The target is a CAP domain-containing protein from Paenibacillus macquariensis, possibly a single domain of the full protein. The site spans helices, neighbouring loops and several strands, and the binder is a nanobody.

Target sequence: MNVQIHIGVKWRAYGENIAAGQTTPEEVTRVWMNSPGHRANILDPRFTDIGVGYVAGTATSQYRTYWTQLFIQKP

Starting nanobody: QVQLQESGGGLVQAGGSLRLSCAASGRTDSIQVMAWFRQTPGKEREFVAAILWSDGEPLYADSVKGRLTISRGNAKNTVSLQMNVLKPDDTAVYYCAALYQTPYSSPWYWGQGTQVTVSS

Modelled complex:
Amino acid sequence: MNVQIHIGVKWRAYGENIAAGQTTPEEVTRVWMNSPGHRANILDPRFTDIGVGYVAGTATSQYRTYWTQLFIQKP
Amino acid sequence: QVQLQESGGGLVQAGGSLRLSCAASGRTDSIQVMAWFRQTPGKEREFVAAILWSDGEPLYADSVKGRLTISRGNAKNTVSLQMNVLKPDDTAVYYCAALYQTPYSSPWYWGQGTQVTVSS
Repeated sequence: MNVQIHIGVKWRAYGENIAAGQTTPEEVTRVWMNSPGHRANILDPRFTDIGVGYVAGTATSQYRTYWTQLFIQKP
Repeated sequence: QVQLQESGGGLVQAGGSLRLSCAASGRTDSIQVMAWFRQTPGKEREFVAAILWSDGEPLYADSVKGRLTISRGNAKNTVSLQMNVLKPDDTAVYYCAALYQTPYSSPWYWGQGTQVTVSS
């Protein structure tokens, strides 16, 4: 099991996409799909589940937004 | 929920052409990518082509470049796959798929598939 120890989910493969600064789902999807490494995760038929994260930046953060996708292949 | 309905599959001789269509319905406002995947018995589903919904930019698997063309259809939330110079190796069930992207979820939705059979 190569799952994050705090998740407790069994999985065979793992991937992650990260972006910062995009303000809409349209923008972030465009950026990821135009990046070969990021789009390979999105289009990989091995991944059965996608978790997401979104955080608005603070007054002191470098970016206004932070986006994540977490991809897993369950056994 | 998003529902996808494929059409246009069938039997064609090698060298022939088919045009697949897929219509999305339901909560379609957050669809960001529409795509085609295909699967032959005993193998994993493989990526064929995708179109980025915001600007219509297409993307293709290397195995189909130059023969298959994905495009947005004339009807709302419709995508087409023009398939030319078909080969027996193109025989598969073709699935329409839509990537839904919000800050809170990013699921793929899948159609039921349409069979394409290329005879030699």

Numbering runs sequentially along each chain, without an antibody scheme. All structures and effects of sequence changes are inferred by computation, not measured. Each design is compared with the parent sequence, the best one so far.

## Design 1: position 101

Q: In the binder's CDR3, Q101 rests against target P25 and hydrogen-bonds to Q69. Should I expect Q to G at position 101 to leave predicted binding intact, or change it?

A: Change it, much for the worse. No reliable complex emerges. Glycine probably leaves a gap and loosens the loop. The parent sequence stays.

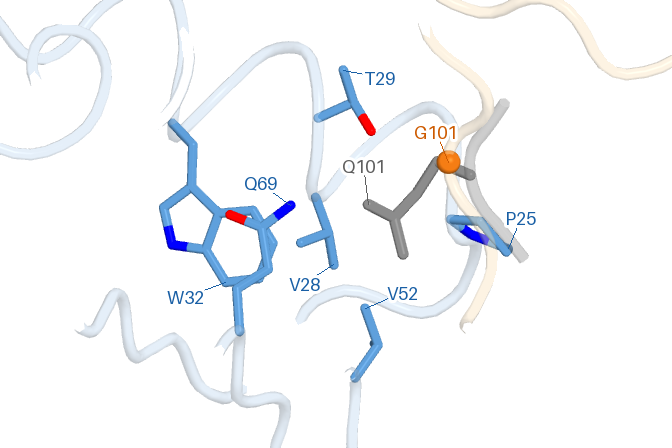
Q to G at position 101 near target P25 and Q69, with the old side chain gray, the new orange and target residues blue. The close-ups each come from a single predicted structure, whose polar contacts are dashed; the text follows the consensus of the predictions, so the two can differ.

## Design 2: position 105

Q: S105 in CDR3 only grazes target V52. Judge S to L at position 105: does predicted binding drop?

A: Yes, steeply, and the model finds no convincing placement. Leucine may be too bulky here. It is discarded.

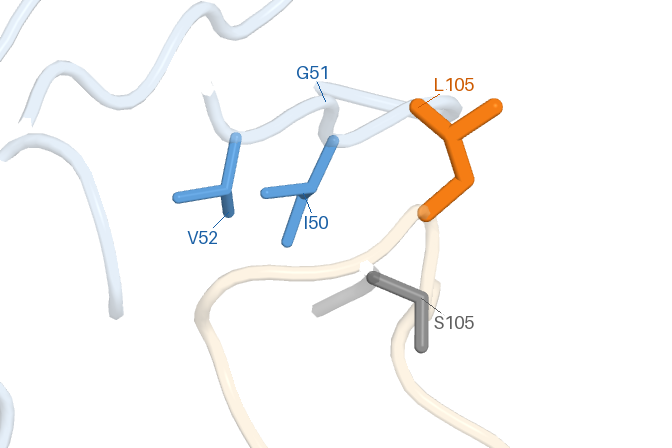
S to L at position 105, near target I50, G51 and V52.

## Design 3: positions 55, 59 and 102

Q: In CDR2, D55 brushes target R30 and L59 lies against R39. CDR3's T102 skims target P25 and W67. What happens to predicted binding with D to V at position 55, L to F at 59 and T to G at 102?

A: It likely stays put. F59 reaches target M33, N34 and R39, V55 has no lasting contact, and G102 grazes V52. Binder P103 and S106 lose contacts, so gains and losses may cancel. The parent sequence stays.

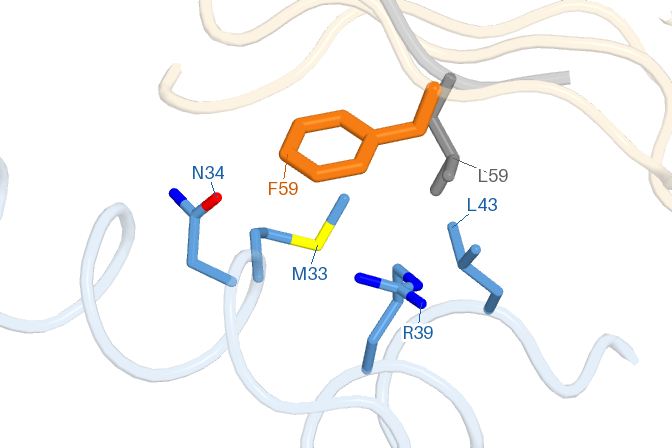
L to F at position 59, near target M33, N34 and R39.

## Design 4: position 103

Q: CDR3's P103 sits against target Y54 and W67. Could you help me understand how P to Y at position 103 affects recognition?

A: Predicted recognition improves greatly. Y103 keeps both aromatic partners, adds target P25 and hydrogen-bonds to the T23 backbone. The longer side chain probably covers this patch more fully. This becomes the parent sequence.

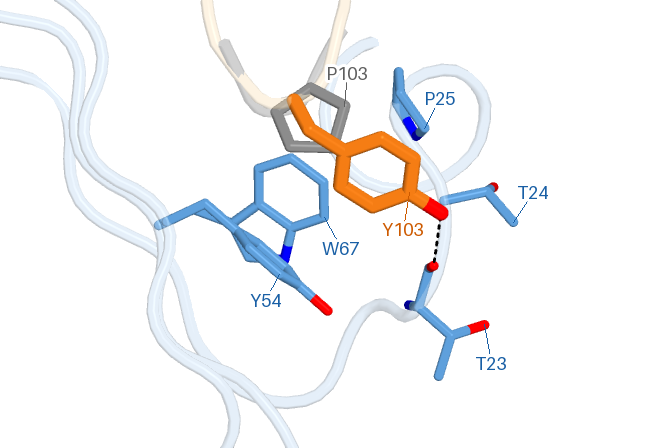
P to Y at position 103, near target T23, P25, Y54 and W67.

## Design 5: positions 101, 106 and 108

Q: In CDR3, Q101 and S106 hydrogen-bond to target Q69 and touch P25 and I50, respectively. W108 meets target I42 and L43. Should I expect Q to L at position 101, S to F at 106 and W to R at 108 to change predicted binding?

A: Yes, much for the worse, with no dependable complex. This design alone cannot assign the blame, and it is dropped.

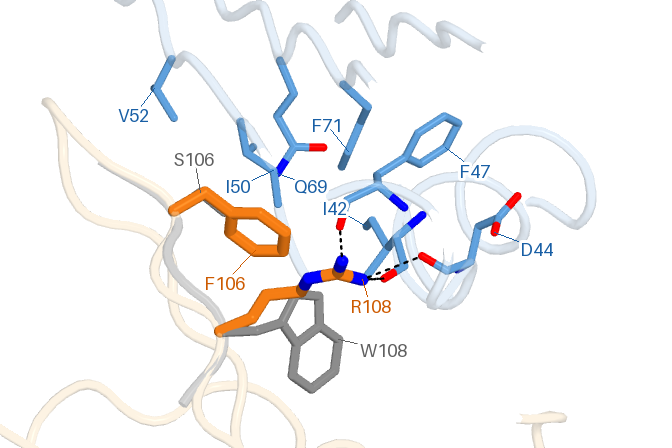
W to R at position 108 and S to F at 106, near target I42, I50 and Q69.

## Design 6: position 106

Q: Binder S106 touches target I50 and hydrogen-bonds to Q69. Judge S to F at position 106 alone: does predicted binding drop?

A: Yes, sharply. F106 lies against target D49, V52 and Q69 but cannot make serine's hydrogen bond. This spot seems to suit a small polar group, which could also explain design 5. Serine stays.

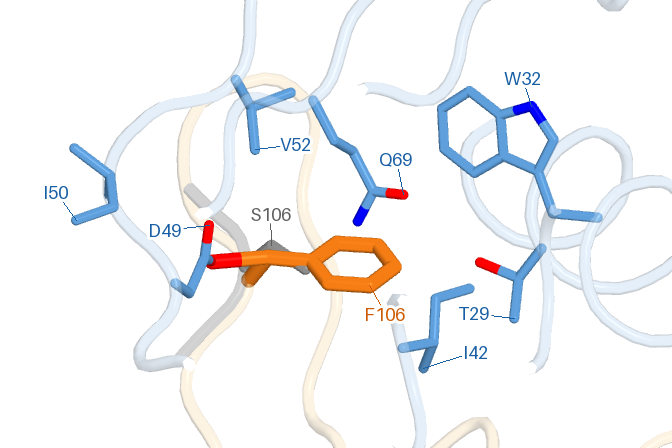
S to F at position 106, near target D49, V52 and Q69.

## Design 7: positions 101, 105 and 107

Q: Binder Q101 contacts target P25 and Q69, S105 grazes V52, and P107 has no stable partner. What happens to predicted binding with Q to L at position 101, S to T at 105 and P to R at 107?

A: It likely goes up. L101 settles against target P25 and V52, while T105 brushes V52 and R107 brushes I50. Leucine plausibly suits those nonpolar neighbours, though no replacement can take sole credit. All three enter the parent sequence.

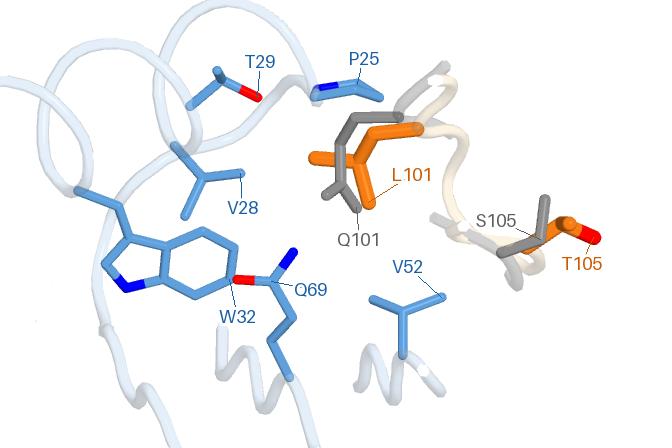
Q to L at position 101 and S to T at 105, near target P25 and V52.

## Design 8: position 108

Q: Binder W108 leans on target I42 and L43 and hydrogen-bonds to the I42 backbone. How does W to R at position 108 affect recognition?

A: Predicted recognition improves. R108 hydrogen-bonds to the backbone of target I42, D44 and F47. Arginine's branched tip probably suits the carbonyl oxygens where the helix gives way to a loop. Binder L99 and W110 also gain contacts, with target I42 and P45 respectively. R108 joins the parent sequence.

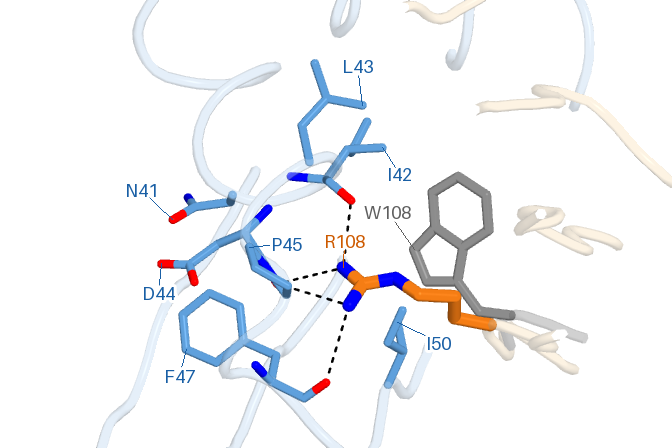
W to R at position 108, near target I42, D44 and F47.

## Design 9: position 59

Q: Binder L59 rests on target R39. Should I expect L to Q at position 59 to leave predicted binding intact, or change it?

A: Leave it intact. Q59 keeps the contact and adds a hydrogen bond to R39, which may merely replace one with water. Leucine stays.

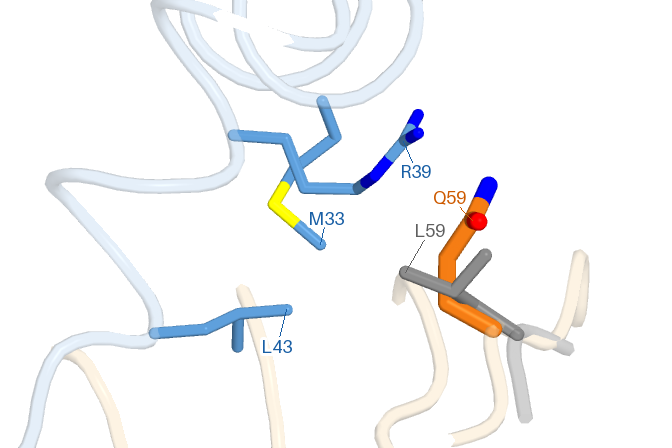
L to Q at position 59, near target R39.

## Design 10: position 103

Q: Binder Y103 covers target T23, T24, P25, Y54 and W67 and hydrogen-bonds to the T23 backbone. Judge Y to R at position 103: does predicted binding drop?

A: No, it holds steady. R103 retains only Y54 and W67. A long side chain with a flat end against these rings may matter more than the T23 bond. Tyrosine is kept.

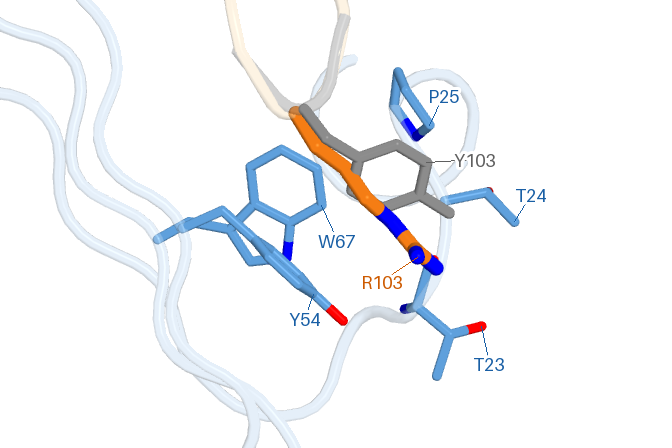
Y to R at position 103, near target T23, Y54 and W67.

## Design 11: positions 52, 99 and 101

Q: CDR2's L52 touches target T29 and R30. In CDR3, L99 touches I42, and L101 touches P25 and V52. What happens to predicted binding with L to P at position 52, L to V at 99 and L to F at 101?

A: It likely falls a long way. P52 loses contact, V99 keeps I42, and F101 extends to target V28, W32, W67 and Q69. Binder Y103 leaves T23 and T24. Crowding or the proline could be responsible. None is kept.

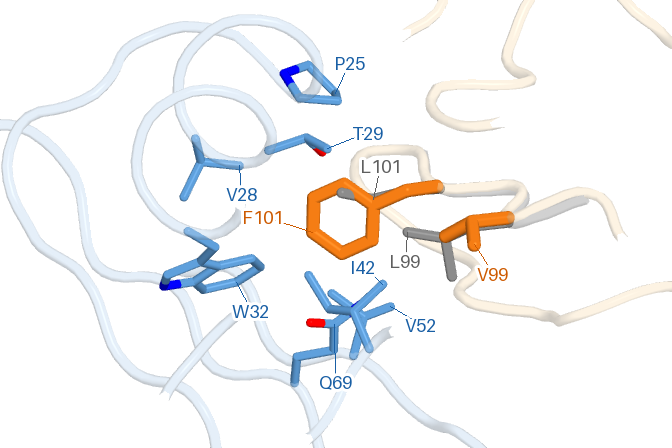
L to F at position 101 and L to V at 99, near target W32, I42 and V52.

## Design 12: position 59

Q: Binder L59 lies against target R39. Can you explain how L to R at position 59 affects recognition?

A: Predicted recognition looks essentially the same. R59 hydrogen-bonds to target N34 and the M33 backbone but brings positive charge close to R39. These effects may offset, or the position may simply be tolerant. Leucine remains.

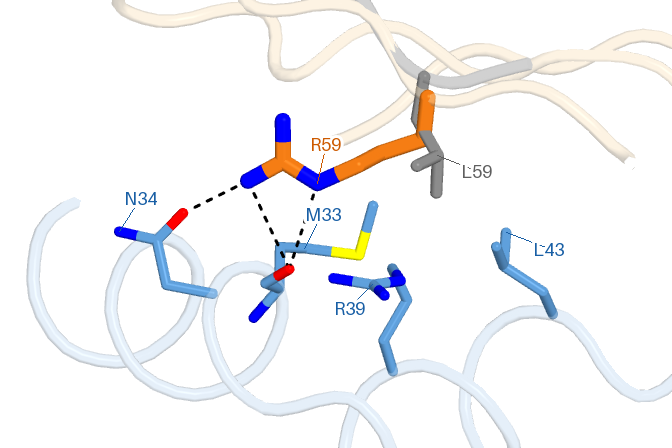
L to R at position 59, near target M33, N34 and R39.

## Design 13: positions 33, 53 and 101

Q: CDR1's V33 touches target M33, CDR2's W53 has no regular partner, and L101 meets target P25 and V52. Should I expect V to I at position 33, W to L at 53 and L to G at 101 to change predicted binding?

A: Yes, much for the worse, leaving no trustworthy complex. Design 1 makes glycine a suspect, without clearing the others. The parent sequence stays.

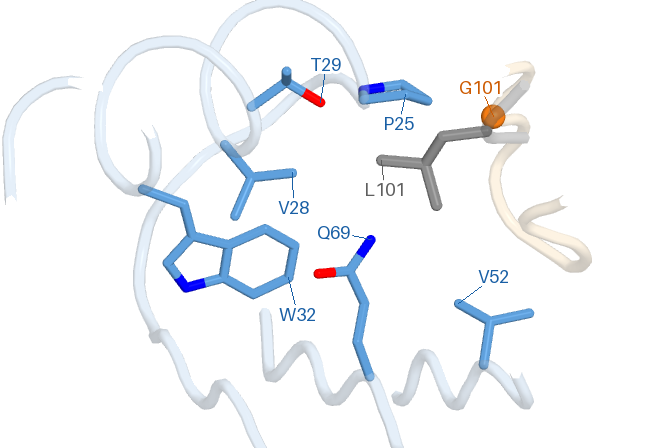
L to G at position 101, near target P25 and V52.

## Design 14: position 101

Q: Binder L101 nestles against target P25 and V52. Judge L to Y at position 101: does predicted binding drop?

A: Yes, heavily. Y101 reaches the same extra residues as F101 did, and binder Y103 again leaves target T23 and T24. An aromatic ring probably overfills this space and shifts the loop. Leucine stays.

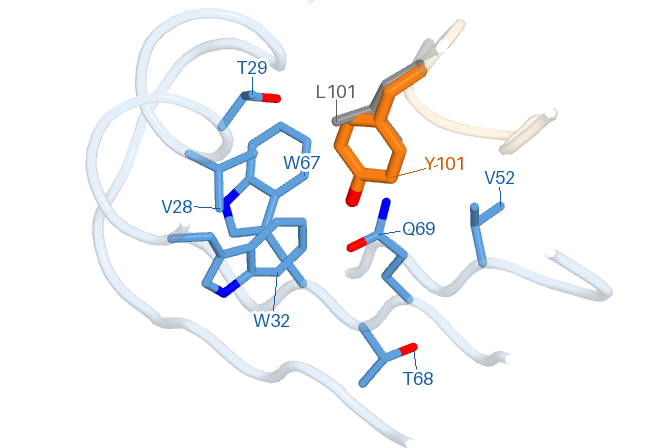
L to Y at position 101, near target V28, W32, W67 and Q69.

## Design 15: positions 32, 33 and 101

Q: In CDR1, Q32 touches target P25, E26 and T29, and V33 touches M33. Binder L101 meets P25 and V52. What happens to predicted binding with Q to I at position 32, V to I at 33 and L to G at 101?

A: It likely plunges. I32 loses target E26, I33 adds T29, and G101 scarcely reaches P25. The vacancy at 101 is a plausible cause, though not isolated here. All three are discarded.

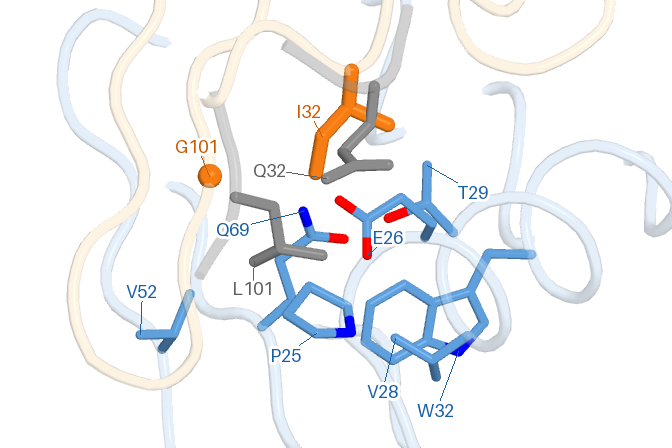
Q to I at position 32 and L to G at 101, near target P25, E26 and T29.

## Design 16: position 33

Q: Binder V33 sits against target M33. Help me understand the effect of V to Q at position 33 on recognition.

A: Predicted recognition suffers badly. Q33 still touches M33, but binder L99 loses target I42. A longer, polar side chain may fit poorly in these oily surroundings. Valine stays.

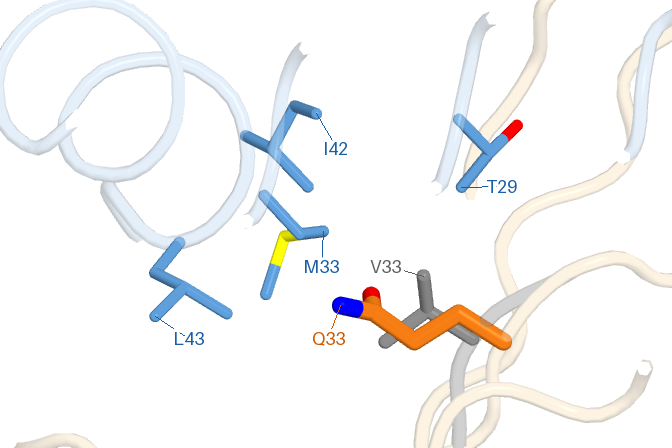
V to Q at position 33, near target M33 and I42.

## Design 17: position 108

Q: Binder R108 hydrogen-bonds to the backbone of target I42, D44 and F47. Should I expect R to V at position 108 to leave predicted binding intact, or change it?

A: Change it, for the worse. V108 touches target I50, but its side chain cannot donate hydrogen bonds, which probably explains the loss. Arginine stays.

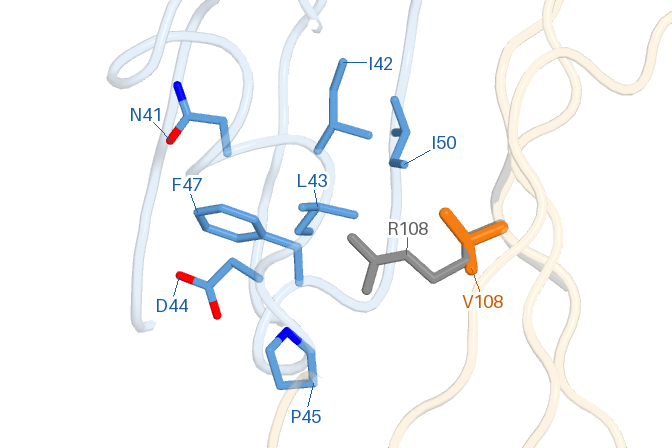
R to V at position 108, near target I42, D44, F47 and I50.

## Design 18: positions 101, 102 and 106

Q: Binder L101 meets target P25 and V52, and T102 skims both and W67. S106 touches target I50 and V52 and hydrogen-bonds to Q69. Judge L to F at position 101, T to I at 102 and S to P at 106: does predicted binding drop?

A: Yes, severely, with no credible complex. Crowding at 101 and losing serine's hydroxyl are both plausible causes. The parent sequence stays.

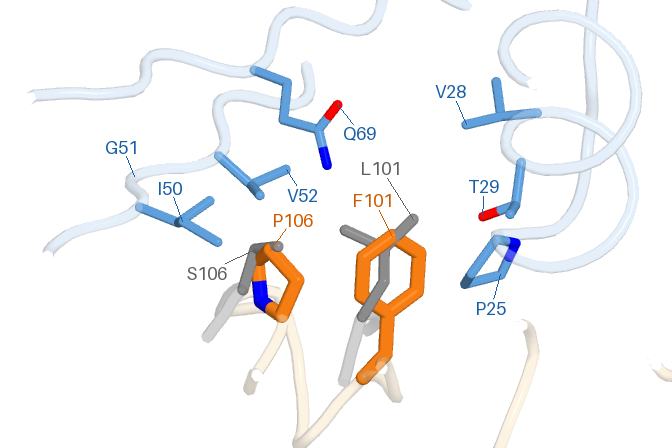
L to F at position 101 and S to P at 106, near target P25, V52 and Q69.

## What this target wants

The best overall is design 8, carrying L101, Y103, T105, R107 and R108. Its interface is modelled with confidence, and its predicted binding is far better than the starting nanobody's.

Final sequence: QVQLQESGGGLVQAGGSLRLSCAASGRTDSIQVMAWFRQTPGKEREFVAAILWSDGEPLYADSVKGRLTISRGNAKNTVSLQMNVLKPDDTAVYYCAALYLTYYTSRRYWGQGTQVTVSS

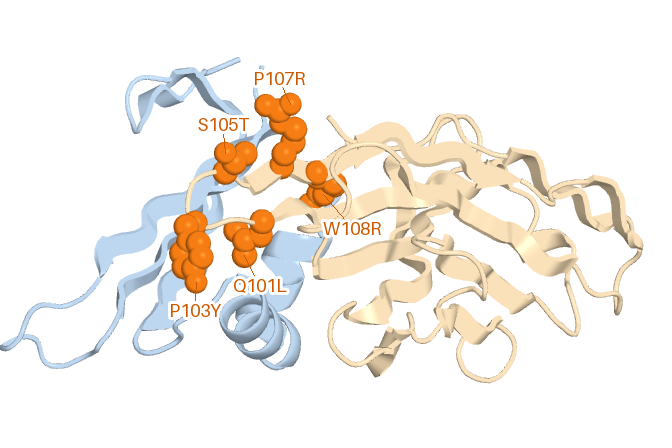
The final complex, with the target pale blue, the binder pale orange and side chains that differ from the start as orange spheres.

The predictions favor an interface carried largely by CDR3. Binder position 101 suits a medium nonpolar side chain against target P25 and V52. Position 103 suits tyrosine or arginine against Y54 and W67. Position 106 favors serine, bonded to Q69, and 108 favors arginine, bonded to the backbone of I42, D44 and F47. Outside CDR3, valine suits position 33 beside target M33, while 59 tolerates varied chemistry.

The predictions argue against glycine or aromatic rings at 101, leucine at 105, phenylalanine at 106, valine at 108 and glutamine at 33. They favor a good fit in size and chemistry over simply touching more of the target.